The target was a RusA family crossover junction endodeoxyribonuclease, or possibly one domain of it.

Target sequence: MTSLVVYGRPTTKKNSSRVVMAGKYPKVLPSKAYAQYEQDCLKQLQFFKQRARVSGPVVIRCRYYMPDFRSWPDLVGLLQATSDILTTACIIDDDMWITSYDGSEIVGVDKNNPRVEIDIMEAQPPHVIHEIWNRRKTNGNNK

Starting minibinder sequence: METAEEIDKEFEEYEKFVEELMKKGLKPEAYILKSYLTNARQMSPAARLEFLEILRELVEEALKRQ

A model of the two together, with the target as the first chain:
Amino acid sequence: MTSLVVYGRPTTKKNSSRVVMAGKYPKVLPSKAYAQYEQDCLKQLQFFKQRARVSGPVVIRCRYYMPDFRSWPDLVGLLQATSDILTTACIIDDDMWITSYDGSEIVGVDKNNPRVEIDIMEAQPPHVIHEIWNRRKTNGNNK
Amino acid sequence: METAEEIDKEFEEYEKFVEELMKKGLKPEAYILKSYLTNARQMSPAARLEFLEILRELVEEALKRQ
């Protein structure tokens, strides 16, 4: 089991997209809040890639602490954001290999220490996803 | 070679430094260091020494930006 803590206000992509007018044409802008959150997470994770990496099918438990009750995110959105960030940081191979988010939750409020606590475990064999992983590993297609 | 007690004391000193950064409103810098300290403490004693060496460099860089 590998455990990591990433500090910052947990942020989803959903809360961050907006449509604005650029002249007479609508334009979808990415949220500055999510872009900053992602960057901050990647900077924190960069030093642990080699020691925290878990290859193959995984179970990921995410425990989120918000700094306040404002802009309360949905759990599914947070799980997607964290999964994408872990993939980008090369901590896991891809979201596709996440078999379960067992015990993941938004725990509550911690004003001074907003964060996600992340536990990454190898998925227990035999699991159907291991067969897919092994077939792709033999063919060199694991991502 | 540093003892486990000396390593733990140095980690405590850096945790106080992070609190100072937070009081100054330097949250992005503080979060990087805080994450590093928290995650390094979860490692074995041997791995914590390696992380301590990197941490010293990160703190020196943070001090230059003040």

All structures were computed rather than measured, as was every verdict on whether a change strengthened, weakened or maintained binding.

The first design was Y36W/N39Y/E50D. In the binder's second helix, Y36 had packed against target F47 and F48, while N39 touched target L4 and F48 and hydrogen-bonded to the V5 backbone. E50, in the third helix, formed a salt bridge with target R51. Predicted binding was reduced, and the starting design remained the running best. No reliable pose emerged, but the larger rings may have crowded the surface around F48.

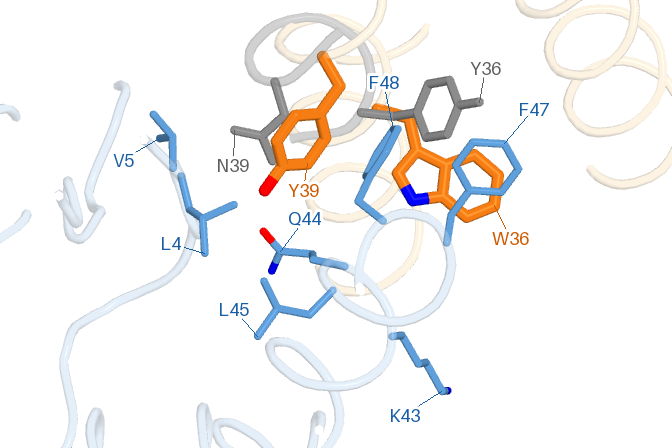
N39Y and Y36W near target L4, V5, F47 and F48, with old side chains in gray, new ones in orange and target residues in blue. Each close-up shows one of several predicted models, with close polar atoms joined by dashes; the discussion ignores those that don't recur across predictions.

I32M/S35D changed two second-helix residues. I32 had rested on target K43, and S35 had packed against target Y7 and Q44, hydrogen-bonding to Q44 and the V5 backbone. The pair was predicted to diminish binding greatly. The complex could not be modelled with confidence, though a charged aspartate would plausibly be costly to bury in so close a fit.

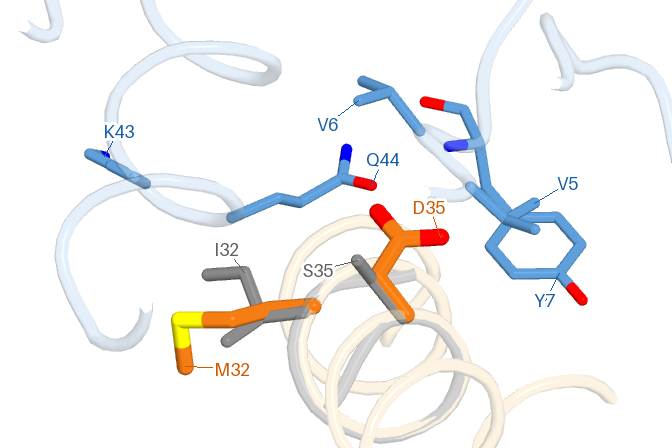
S35D and I32M, laid onto the earlier design's pose, near target V5, Y7, K43 and Q44.

S35A/A40G replaced the same serine along with binder A40, which only grazed target F48. Computed binding went up, making this the running best. A35 packed on target Q44, G40 still grazed F48, and binder K34 gained a hydrogen bond to the target N112 backbone. Binder Y36 lost its packing on F47 and F48, and Q42 left target S3. The serine's hydrogen bonds were apparently dispensable, although neither substitution could be credited alone.

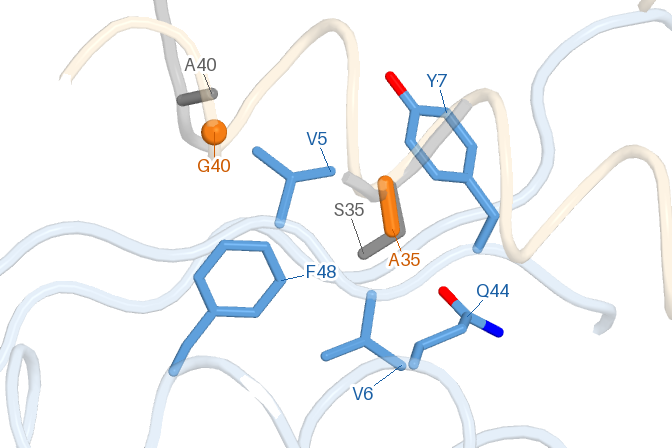
S35A and A40G near target V5, Y7, Q44 and F48.

K34I/Q42E altered two polar residues of the second helix. K34 had lain against target Y7 and hydrogen-bonded to N113 and the N112 backbone, while Q42 now packed and hydrogen-bonded with target R51. These substitutions were predicted to be very harmful. No dependable pose was obtained, but isoleucine lacks the amino group needed for lysine's bonds to that target loop.

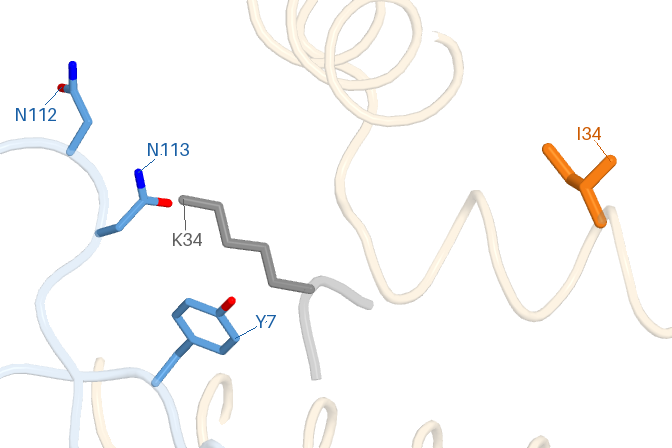
K34I, laid onto the earlier design's pose, beside target Y7, N112 and N113.

In M43L/F51V/L55I, the binder's loop residue M43 had touched target F48, and in the third helix F51 had touched target F47, while L55 had no stable contact. Predicted binding improved, and all three were carried forward. L43 reached target F48 and R51, V51 met both phenylalanines, and I55 stayed off the target. Binder Y36 regained F47 and F48 and A35 picked up Y7, although K34 lost its bond to N112. Compact aliphatic side chains may have let the helices settle better around the target's rings.

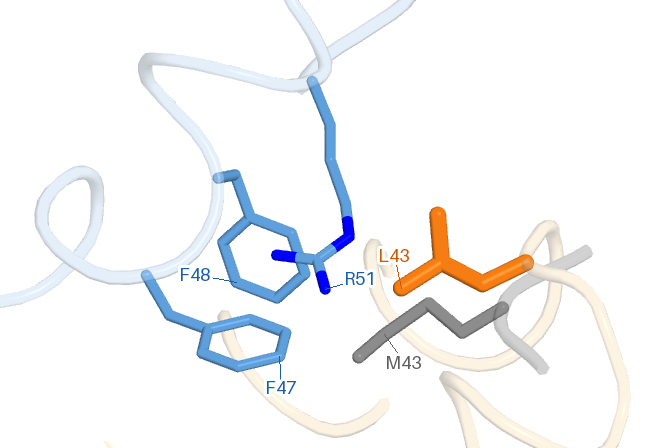
M43L near target F47, F48 and R51, with the old binder laid onto the new pose.

P28S replaced a proline in the binder's second helix that made no lasting target contact. This single substitution was predicted to boost binding and joined the running best. S28 hydrogen-bonded to target D40. A hydroxyl is a good partner for a carboxylate, so this new bond was the likely source of the gain.

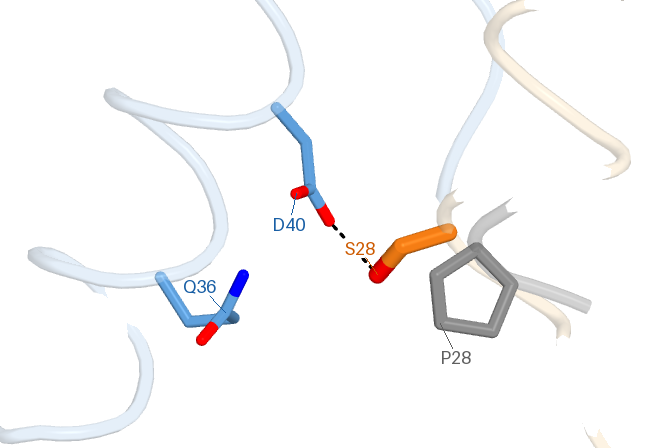
P28S beside target Q36 and D40.

Next came Y31F/N39Q/E50R. Binder Y31 had packed on target Y7, G8 and P114, N39 held its place by L4, V5 and F48, and E50 lay against F47. Computed binding went down sharply. F31 kept the tyrosine's partners, and Q39 kept the backbone bond but no longer touched L4. R50 had no steady contact, and binder T38 and L43 lost their packing on V5 and R51, respectively, despite new contacts from I32 and Y36. The longer amide may have fitted poorly, and arginine may have been repelled by target R51.

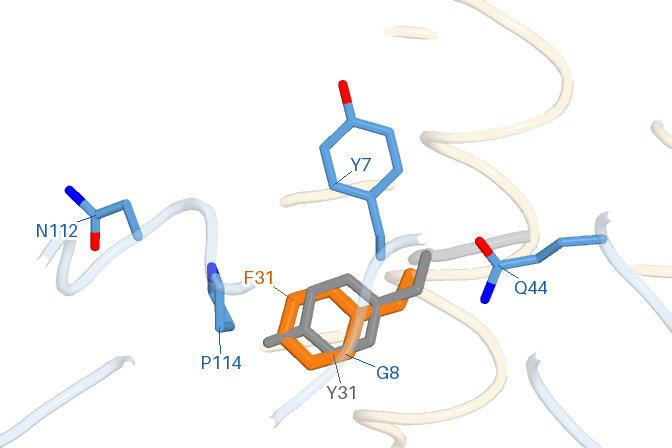
Y31F near target Y7, G8 and P114.

A35L/N39Y/I54E involved binder A35, which sat against target Y7 and Q44, the backbone-bonded N39, and I54, which covered target F47 from the third helix. The combination was predicted to impair binding severely and gave no trustworthy pose. Leucine and tyrosine may have been too large for their sites, and glutamate would be a poor cover for a phenyl ring.

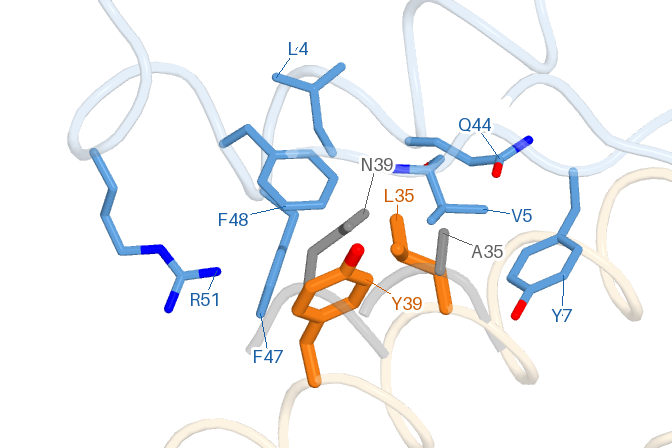
A35L and N39Y near target L4, V5, Y7, Q44 and F48.

L43I/V51W changed binder L43, then in contact with target F48 and R51, and V51, then in contact with F47. Predicted binding was greatly reduced. I43 kept the same partners and W51 touched both phenylalanines, but binder Y36 lost F48 and E50 lost F47. The bulky indole may have displaced its neighbours, consistent with the earlier gain when phenylalanine gave way to valine.

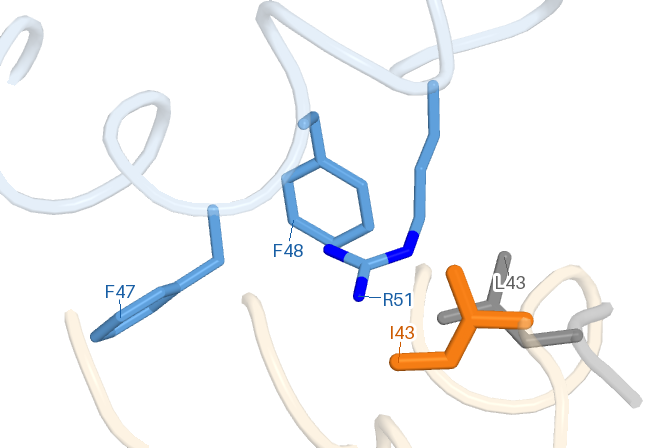
L43I beside target F47, F48 and R51.

K34L/N39D replaced the binder residues that hydrogen-bonded to target N113 and the V5 backbone. It was predicted to diminish binding substantially. Both bonds disappeared, leaving L34 on Y7 and D39 on F48. Binder I32 shifted from Q44 to F47, Y36 lost F47, and T38 lost V5. Neither new side chain can normally donate a hydrogen bond, which probably loosened the helix from the target's strand and loop.

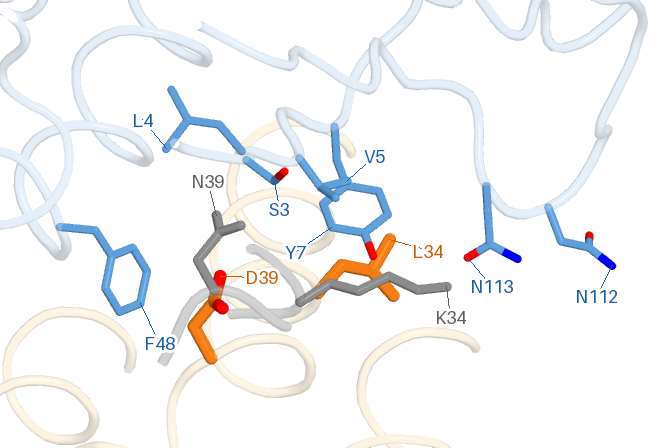
N39D and K34L near target L4, V5, Y7, F48 and N113.

In Q42R/A47G/I54P, binder Q42 had by now no persistent contact, A47 only brushed target F47 and R51, and I54 packed on F47. The set was predicted to be helpful and became the running best. R42 lightly touched target S3, L4 and V5, G47 made no steady contact, and P54 remained on F47. Binder Y36 gained a hydrogen bond to the F47 backbone, while E50 left that residue. Glycine and proline usually destabilize helices, so the gain was not easily explained, though a local reshaping was possible.

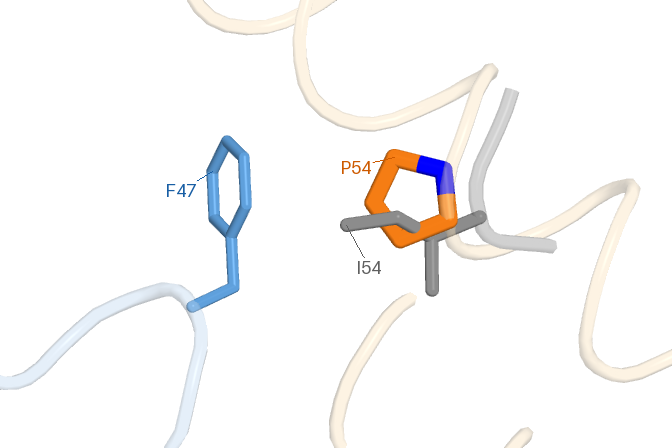
I54P against target F47.

T3S altered a loop residue near the binder's N-terminus that had no regular contact with the target. Predicted binding was essentially unchanged, and the substitution was not kept. The serine also stayed clear, as expected for a conservative change away from the interface.

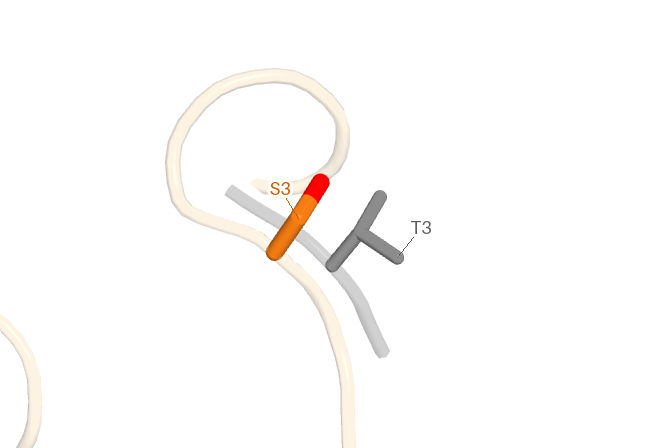
T3S, with no target residue close enough to be drawn.

T3S/L37I/E53I added substitutions in the binder's second and third helices, again at residues without stable target contacts. They were predicted to be harmless but brought no clear benefit, so the running best stood. None of the new side chains engaged the target, which probably explained the neutral result.

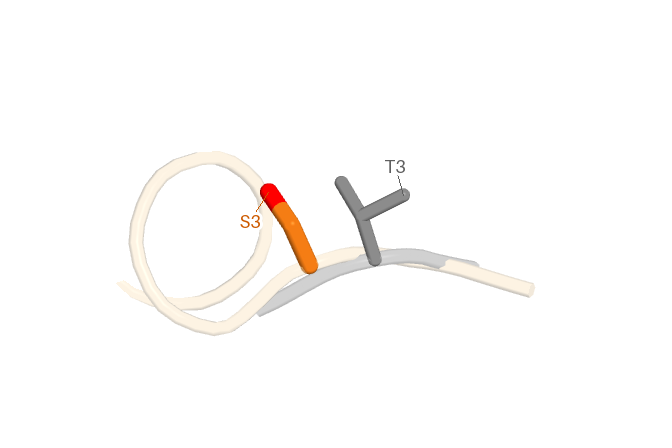
T3S in the triple variant, with no target residue near enough to show.

I32V/N39S/E50W acted on binder I32, which packed on target K43 and Q44, on N39 beside L4, V5 and F48, and on E50, again salt-bridged to target R51. Computed binding fell steeply. V32 and S39 retained their predecessors' contacts, while W50 packed on F47 and R51 without the charge pairing. Binder R42 gained target S3, but Y31 lost P114 and Y36 lost its bond to F47. The missing salt bridge and looser packing by smaller side chains could both have contributed.

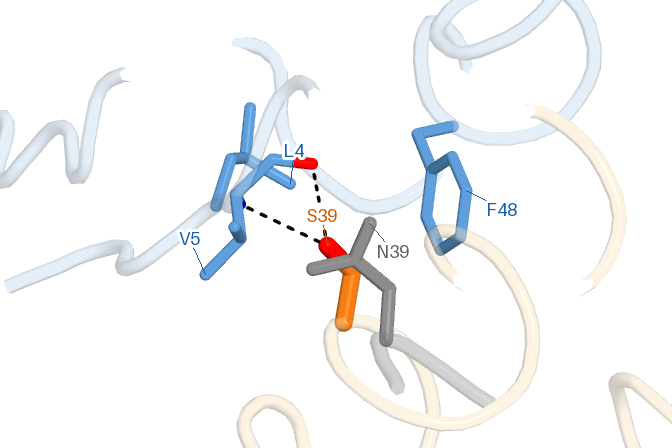
N39S beside target L4, V5 and F48.

S28I/P54R replaced the binder serine bonded to target D40 and the proline on target F47. It was predicted to impair binding. I28 merely packed against D40, and R54 still touched F47. Binder Y36 lost its Q44 contact and its bond to F47, while R42 gained a bond to the target S3 backbone. Losing the hydroxyl probably mattered, given its earlier benefit, and the charge at position 54 may have added to the cost.

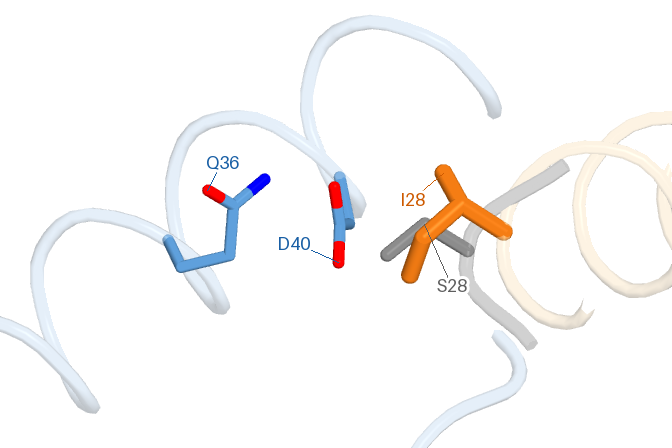
S28I near target Q36 and D40.

V51A/E53I trimmed the binder valine that touched target F47 and F48 and replaced a glutamate with no steady contact. Computed binding stayed about level, and neither substitution was retained. A51 kept only F47, and I53 did not engage the target. Position 51 thus seemed to tolerate shrinking better than enlargement.

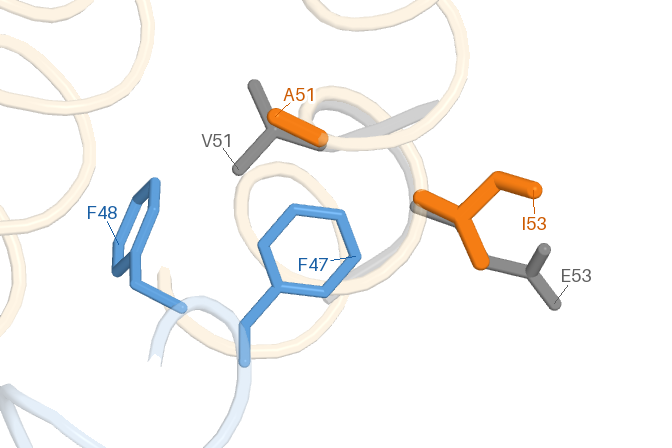
V51A and E53I with target F47 and F48.

In Y31F/K34R/L43H, binder Y31 had packed on target Y7, G8 and P114, K34 had touched Y7 and bonded to N113, and L43 now only skimmed F47, F48 and R51. Predicted binding was much reduced. F31 and R34 preserved the old contacts, and H43 packed on F48. Binder Y36 traded its F47 bond and F48 packing for a bond to target Q46, T38 lost its packing on Y7, and R42 gained S3. These shifts did not clearly explain so large a drop.

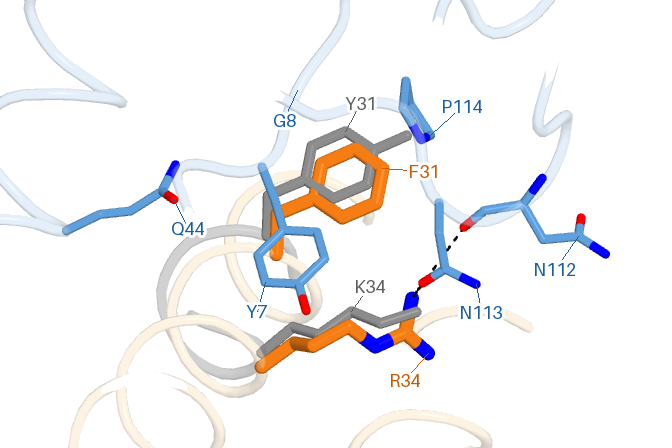
Y31F and K34R near target Y7, G8, N113 and P114.

I32E/A62G changed binder I32, on target K43 and Q44, and A62, a third-helix residue without lasting contact. Computed binding went down. E32 touched K43 but formed no salt bridge and lost Q44, while G62 stayed off the target. Binder Y36 switched its bond from F47 to Q46 and V51 lost F47, although R42 engaged S3. Isoleucine's nonpolar bulk may have suited this site better than a complementary charge, and glycine may have weakened the helix.

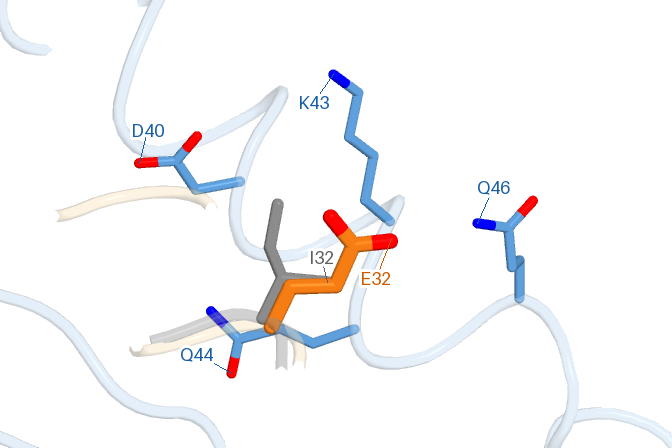
I32E near target D40, K43, Q44 and Q46.

The best design overall carried P28S/S35A/A40G/Q42R/M43L/A47G/F51V/I54P/L55I. It had a confidently modelled interface and was predicted to bind far better than the start.

Final sequence: METAEEIDKEFEEYEKFVEELMKKGLKSEAYILKAYLTNGRRLSPAGRLEVLEPIRELVEEALKRQ

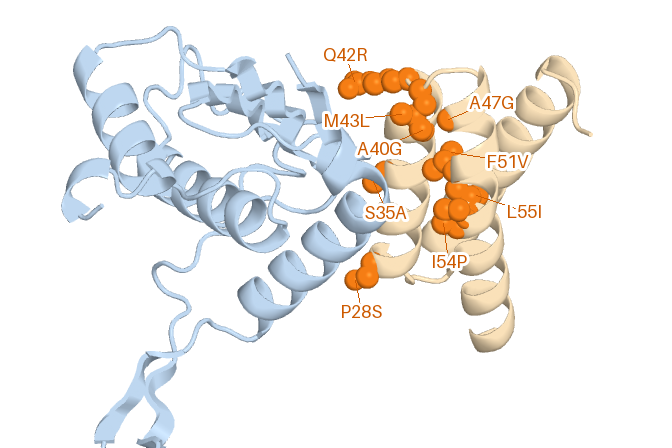
The final complex, with the target in pale blue, the binder in pale orange and side chains that differ from the start as orange spheres.

The predictions favored a binder whose second helix carried most of the interface. Toward the target's strand and neighbouring loops, this meant Y31 on Y7, G8 and P114, T38 on V5 and Y7, and hydrogen bonds from K34 to N113 and from N39 to the V5 backbone. Toward the target's helix, it meant a hydroxyl at position 28 for D40, isoleucine at 32 against K43 and Q44, a small alanine at 35, and Y36 across F47 and F48. Around those phenylalanines, the predictions favored leucine at binder position 43 and compact nonpolar residues at 51 and 54, with E50 available to pair with target R51.

Designs with bulk at binder positions 35, 39 or 51, or charge at 32, 35 or 54, were predicted to bind less well, as was every design replacing Y31, K34, N39 or E50, even conservatively. These substitutions always came in combination, so their individual costs remained uncertain, and only P28S was predicted to help in isolation.